Mutating a nanobody against heat shock protein 15

The target is heat shock protein 15 from Gammaproteobacteria: MSGVRLDKWLWAARFFKTRALAKKAIEGGKVHYDGARAKTSKAVEVGARIRVPQGWDTWEVEVVALSDQRRGAPEARALYRETPESEARRAREAEQRRQANQAMQHPLKRPDKKQRREIKRFMRGE

The starting nanobody, numbered sequentially along its chain, is: QVQLVESGGGLVQAGGSLRLSCAASGFTVSDNYMHWYRQAPGKEREWVAAINKGDGTTHYADSVKGRFTISRDNAKNTVYLQMNSLKPEDTAVYYCNVYLLLDSGGFRDYWGQGTQVTVSS

Backbone model:
Amino acid sequence: MSGVRLDKWLWAARFFKTRALAKKAIEGGKVHYDGARAKTSKAVEVGARIRVPQGWDTWEVEVVALSDQRRGAPEARALYRETPESEARRAREAEQRRQANQAMQHPLKRPDKKQRREIKRFMRGE
Amino acid sequence: QVQLVESGGGLVQAGGSLRLSCAASGFTVSDNYMHWYRQAPGKEREWVAAINKGDGTTHYADSVKGRFTISRDNAKNTVYLQMNSLKPEDTAVYYCNVYLLLDSGGFRDYWGQGTQVTVSS
Repeated sequence: MSGVRLDKWLWAARFFKTRALAKKAIEGGKVHYDGARAKTSKAVEVGARIRVPQGWDTWEVEVVALSDQRRGAPEARALYRETPESEARRAREAEQRRQANQAMQHPLKRPDKKQRREIKRFMRGE
Repeated sequence: QVQLVESGGGLVQAGGSLRLSCAASGFTVSDNYMHWYRQAPGKEREWVAAINKGDGTTHYADSVKGRFTISRDNAKNTVYLQMNSLKPEDTAVYYCNVYLLLDSGGFRDYWGQGTQVTVSS
């Protein structure tokens, strides 16, 4: 198999629910192909690196296989692998979020008079 | 249990040829995309070629198109890389690779130990 368009491959890999959404993301500059802003007509090649939004994250993946069909999630995951750099970046960001949550979860001392007023205001919806 | 063993590397003059082999066990090569990668000292691992599961459609990096040919022998469960018109820039450790779905439901890359190819000018 050869000649799969980028919008179709992204849809088959389940990065986007529809080809129209994939096309819009590409045209909006949210997808990069081998380090450059991608075009929707780009023919995807095995071994290419694609940077693509995935929810709140940005993934960089290497194309492992081609498909022009959208199948289940396991088949879609077989089409690509995340690069080590992308995986490391996402792991660092997740750890930073965890540490920020731990800092916010430290036991608070009994609030002073000013803090009590602010808490009461917040709880009343003011 | 999944194992990939590369062989066939060596020292060759520019313009020469080598044929690499990747003997696979623990899975069927024709059921999977099989890949060759290479890594030169101090550089990132670079994709070189792939052969599709089933029909055997082949894919090549631009840097090797027309010079390298990937093939397989299903009876021997072996993948080959024929490298012709070798250049000093082809000097690297060459790795065979497969990306498999594990029985546990996750995906894993398997790599061989690699075979050194050195092309002298």

All structures and effects on binding described here are computed predictions, not measurements.

Q: The nanobody's Asn52, in CDR2, makes no steady contact with the target. What happens with aspartate in place of Asn52?

A: Predicted binding is much stronger. Asp52 hydrogen-bonds to the backbone of the target's Met1, probably because a charged carboxylate is a better acceptor than a neutral amide. This variant becomes the parent sequence, on which further mutations are made.

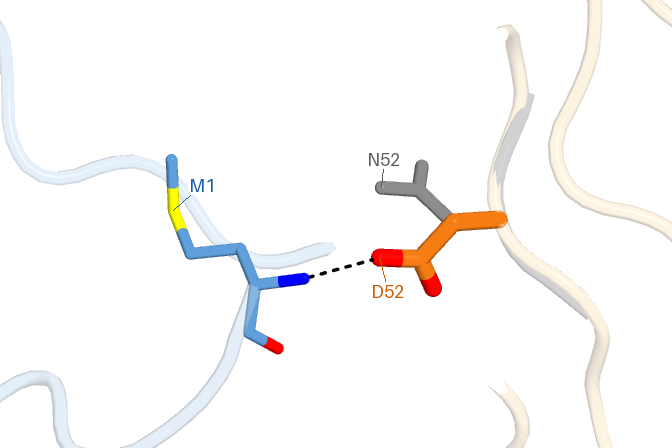
Aspartate in place of Asn52 near the target's Met1, with the old side chain gray, the new one orange and the target blue. Throughout, dashed lines are the polar contacts of just the one model drawn; some don't hold up in repeat predictions, and the text doesn't count them.

Q: Tyr99, in CDR3, rests against the target's Val64, Ala78 and Arg81 and hydrogen-bonds to the backbone of Tyr80. How does glycine in place of Tyr99 fare?

A: It is predicted to weaken binding greatly, and the complex cannot be modelled reliably. Losing the side chain presumably leaves a gap and loosens the loop. Tyr99 stays.

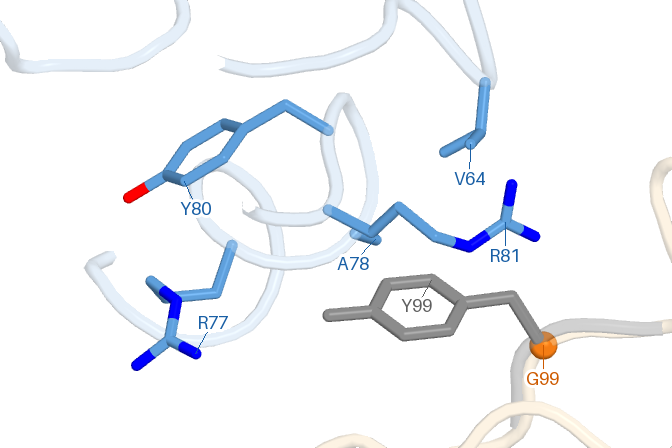
Glycine in place of Tyr99, overlaid on the parent's pose, with target Val64, Ala78, Tyr80 and Arg81.

Q: What about phenylalanine in place of Tyr99, which keeps the ring but drops the hydroxyl that can bond to the target's Tyr80?

A: Predicted binding is about the same. Phe99 retains only the contact with Ala78, suggesting that the ring matters more than the hydrogen bond. The parent sequence keeps tyrosine.

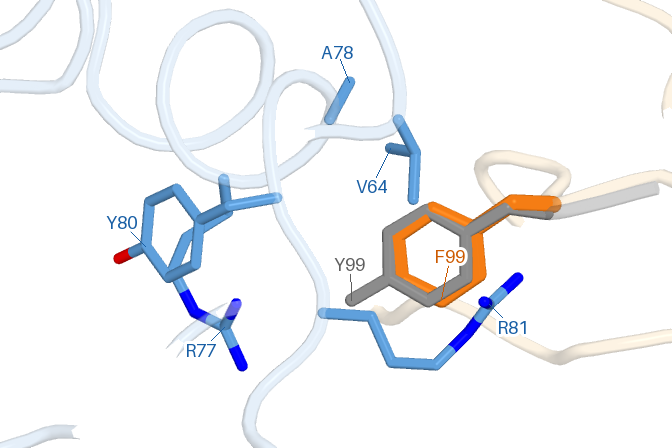
Phenylalanine in place of Tyr99, with target Val64, Ala78, Tyr80 and Arg81.

Q: Asn97, at the base of CDR3, hydrogen-bonds to the target's Arg81. What does aspartate in place of Asn97 do?

A: The predicted effect is negative, even though Asp97 forms a salt bridge with Arg81. The nanobody's Asp109 already pairs with that arginine, so another acid may bring more repulsion and desolvation cost than benefit. Asn97 is retained.

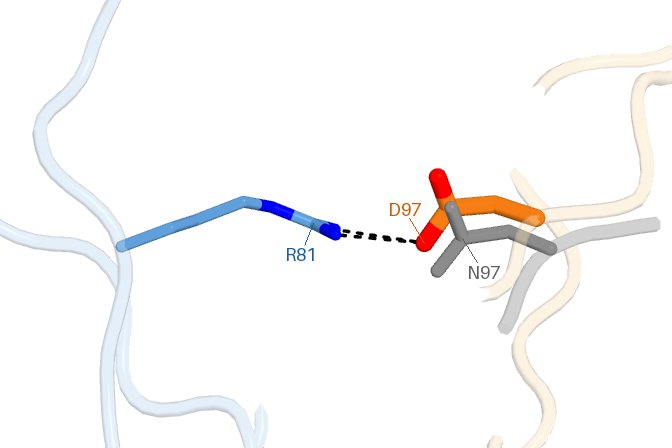
Aspartate in place of Asn97, beside target Arg81.

Q: Back at the nanobody ring that meets the target's Val64, Ala78 and Arg81, what comes of leucine in place of Tyr99?

A: Binding is predicted to be far weaker, with no dependable docking arrangement. Leucine is hydrophobic, but its shorter, branched shape probably cannot stand in for a flat ring. The mutation is dropped.

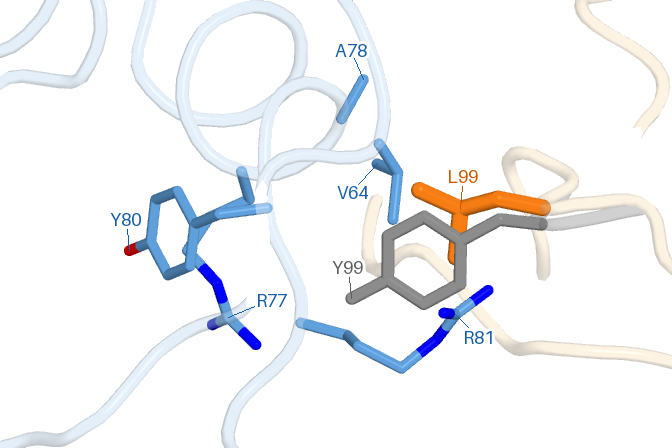
Leucine in place of Tyr99, overlaid on the parent's pose, with target Val64, Ala78, Tyr80 and Arg81.

Q: The parent's Asp52 bonds to the backbone of the target's Met1. How does valine in place of Asp52 compare?

A: It is predicted to diminish binding sharply, and the nanobody's placement becomes uncertain. Valine's side chain cannot hydrogen-bond, which likely accounts for part of the loss. Asp52 remains.

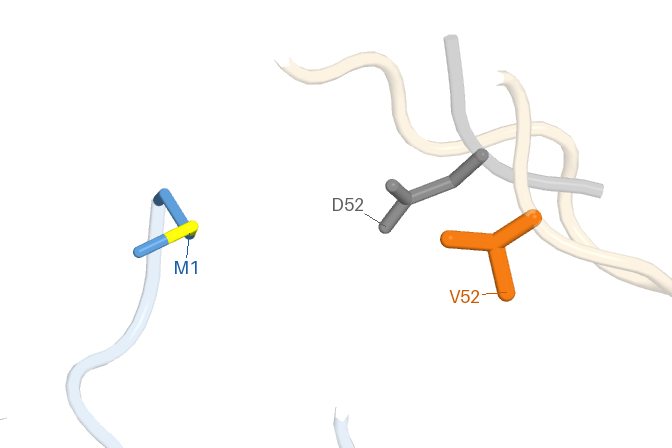
Valine in place of Asp52, near target Met1.

Q: Asp109, in CDR3, lies against the target's Arg81 and forms a salt bridge with it. What follows from tyrosine in place of Asp109?

A: The predicted effect is strongly negative, and no trustworthy complex emerges. Tyrosine removes the charge pairing and adds bulk, either of which could be responsible. The parent sequence is unchanged.

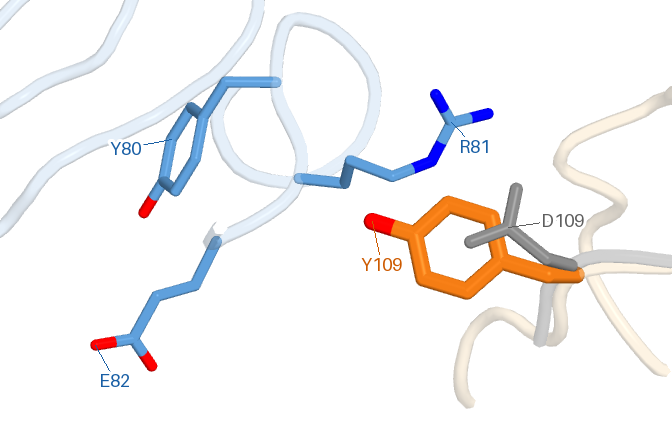
Tyrosine in place of Asp109, overlaid on the parent's pose, with target Tyr80, Arg81 and Glu82.

Q: Tyr33, in CDR1, touches the target's Ala65 and hydrogen-bonds to the backbone of Leu66. What is the effect of asparagine in place of Tyr33?

A: Predicted binding is much weaker. Asn33 only grazes Val64 and Ala65, the nanobody shifts, and the hydrogen bonds from its His35 to Val64 and its Asp52 to Met1 disappear. Tyrosine's reach seems to hold neighbouring contacts in position, and it is kept.

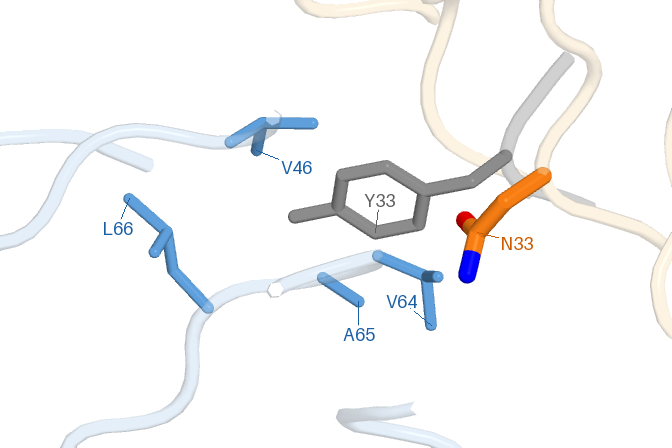
Asparagine in place of Tyr33, with target Val46, Val64, Ala65 and Leu66.

Q: Returning to the nanobody's link with the target's Met1 backbone, what happens with threonine in place of Asp52?

A: This mutation is predicted to weaken binding severely, leaving the binding mode unresolved. Polarity alone does not appear to be enough. Threonine and valine both lack the charge and branch close to the backbone, which may suit this site poorly. Asp52 stays.

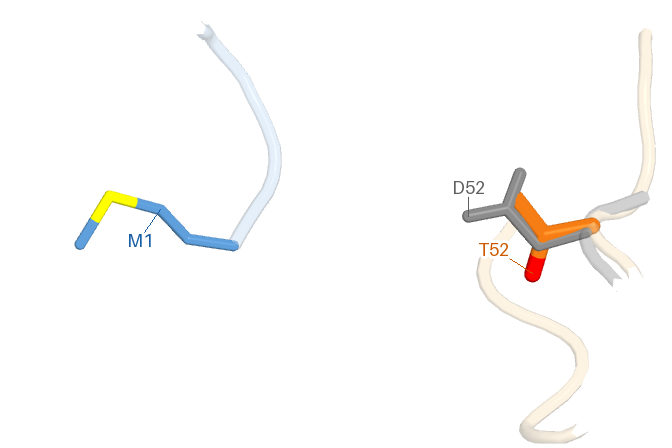
Threonine in place of Asp52, near target Met1.

Q: Phe107, in CDR3, lies along the target's helical residues Pro74, Arg77 and Ala78. How does tryptophan in place of Phe107 do?

A: Predicted binding is essentially unchanged. Trp107 touches only Arg77, and elsewhere the nanobody's Asp62 no longer sits near the target's like-charged Glu45. The larger ring seems tolerated without adding anything, and the parent sequence stands.

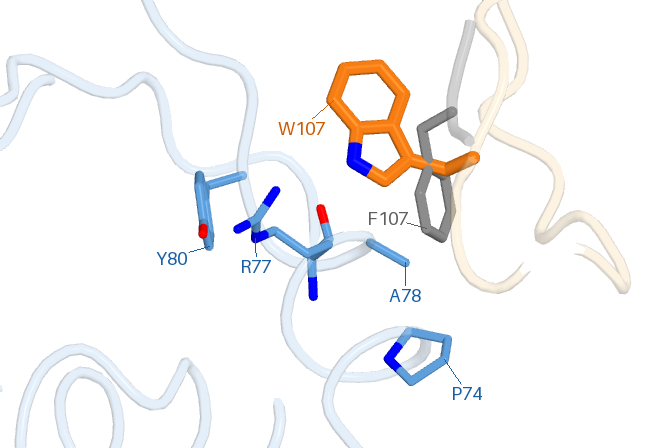
Tryptophan in place of Phe107, with target Pro74, Arg77 and Ala78.

Q: Against the same target residues, Pro74, Arg77 and Ala78, what does isoleucine in place of Phe107 bring?

A: The predicted effect is large and negative, with no convincing fit to the target. Hydrophobicity alone appears insufficient, and branching next to the backbone may disturb the loop. Isoleucine is not adopted.

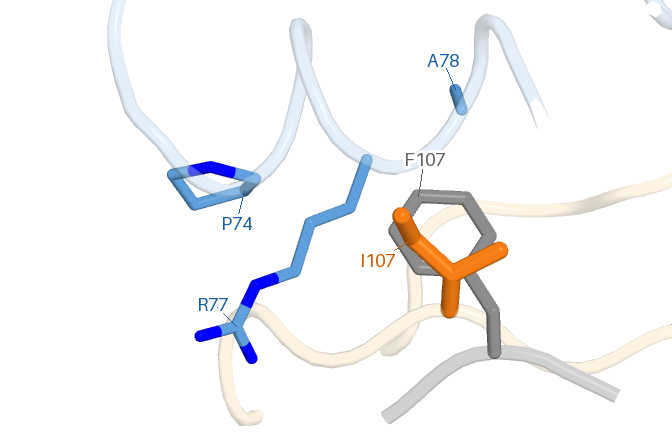
Isoleucine in place of Phe107, with target Pro74, Arg77 and Ala78.

Q: His35, in CDR1, sits against the target's Val64 and hydrogen-bonds to its backbone. What results from methionine in place of His35?

A: Predicted binding falls steeply, and the model cannot place the nanobody with confidence. Methionine could offer nonpolar contact, but would probably leave that backbone group without a partner. His35 is kept.

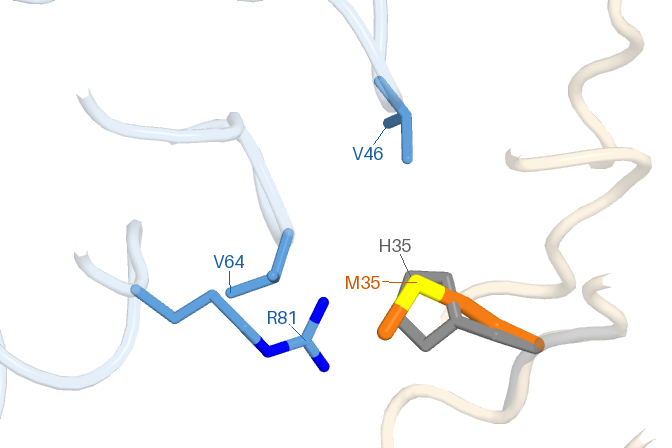
Methionine in place of His35, overlaid on the parent's pose, with target Val46, Val64 and Arg81.

Q: What about methionine in place of Tyr99, a flexible chain where the ring meets the target's Val64, Ala78 and Arg81?

A: It is predicted to diminish binding greatly, and the complex is again uncertain. With glycine and leucine also faring badly and phenylalanine holding level, the site appears to need an aromatic ring. Tyr99 remains.

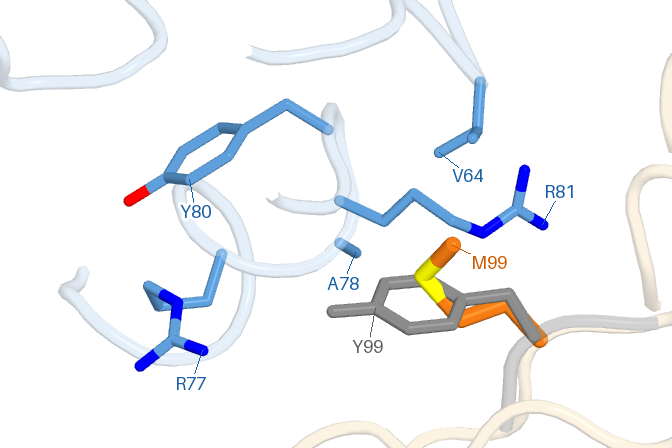
Methionine in place of Tyr99, overlaid on the parent's pose, with target Val64, Ala78, Tyr80 and Arg81.

Q: Where the nanobody's small amide bonds to the target's Arg81, how does tryptophan in place of Asn97 fare?

A: Predicted binding is far weaker, and no reliable arrangement is found. The indole is probably too bulky and cannot accept the hydrogen bond as asparagine does. Together with the aspartate trial, this points to a small, neutral, polar residue, and Asn97 stays.

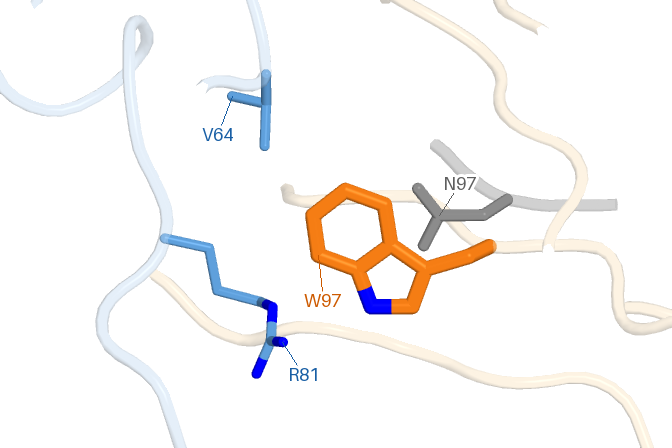
Tryptophan in place of Asn97, with target Val64 and Arg81.

Q: At the CDR3 ring facing the target's Pro74, Arg77 and Ala78, what happens with proline in place of Phe107?

A: It is predicted to boost binding. Pro107 keeps contact with Arg77 and Ala78. The nanobody's Asp62 also leaves the vicinity of the target's Glu45, but that happened with tryptophan for no gain. The contacts do not explain the improvement, though proline may stiffen the loop in a suitable shape. This variant, with Asp52 and Pro107, becomes the parent sequence.

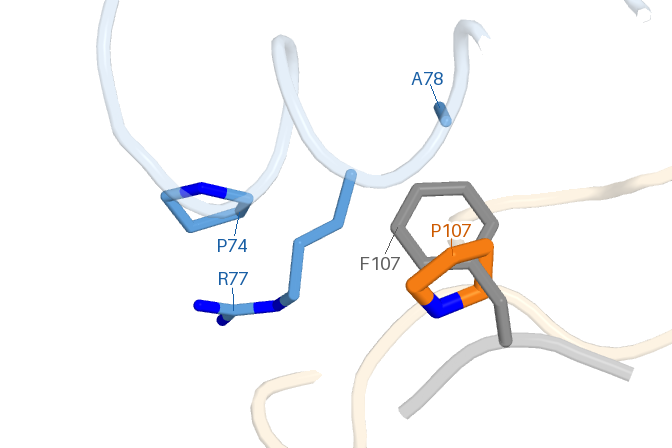
Proline in place of Phe107, with target Pro74, Arg77 and Ala78.

Q: His59, in CDR2, leans on the target's Val46. What is the effect of lysine in place of His59?

A: Binding is predicted to be much weaker. Lys59 lies against the target's Glu45 and forms a salt bridge with it, while the nanobody's Tyr33 gains contacts with Val46 and Leu66. These additions do not account for the loss; perhaps an exposed charge pair is worth less than histidine's fit on Val46. His59 is retained.

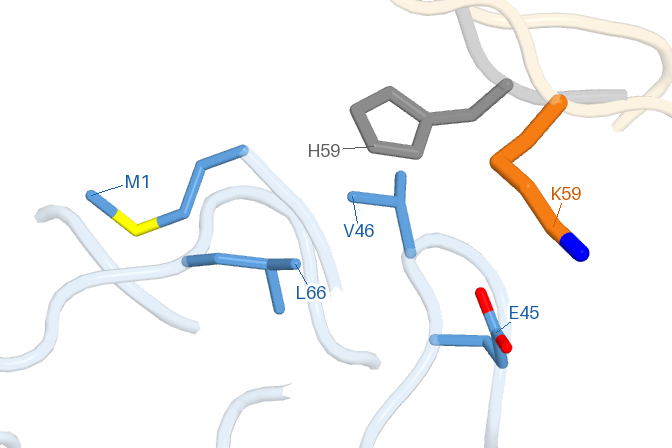
Lysine in place of His59, with target Glu45 and Val46.

The best design overall has aspartate in place of Asn52 and proline in place of Phe107. Its interface is modelled with confidence, and its predicted binding is much stronger than that of the starting nanobody: QVQLVESGGGLVQAGGSLRLSCAASGFTVSDNYMHWYRQAPGKEREWVAAIDKGDGTTHYADSVKGRFTISRDNAKNTVYLQMNSLKPEDTAVYYCNVYLLLDSGGPRDYWGQGTQVTVSS

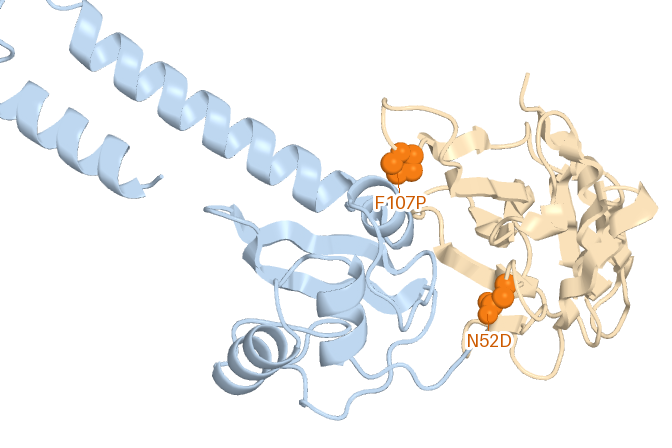
The final complex, with the target pale blue, the nanobody pale orange and the mutated side chains Asp52 and Pro107 as orange spheres.

For this target, the predictions favor an aromatic ring at nanobody position 99, against the target's Val64, Ala78 and Arg81. They favor meeting Arg81 with a neutral amide at 97 and an acid at 109, and bonding to the backbone of Val64 and Leu66 through His35 and Tyr33. Aspartate is preferred at 52 for the target's Met1, which the nanobody's Asp55 and Thr57 also engage in the final model. Proline does best at 107, beside the target's Arg77 and Ala78, with aromatic rings tolerated, and histidine suits 59, over Val46. Framework residues Tyr37, at the target's Glu62 and Arg81, and Trp47, at Val46 and Gly47, also contribute contacts but are untested.

The predictions argue against non-aromatic residues at 99, valine or threonine at 52, isoleucine at 107, bulky rings at 97 or 109, and giving up the backbone hydrogen bonds at 33 and 35. They also caution against adding a charge just to make a salt bridge, since those formed at 97 and 59 both come with weaker predicted binding.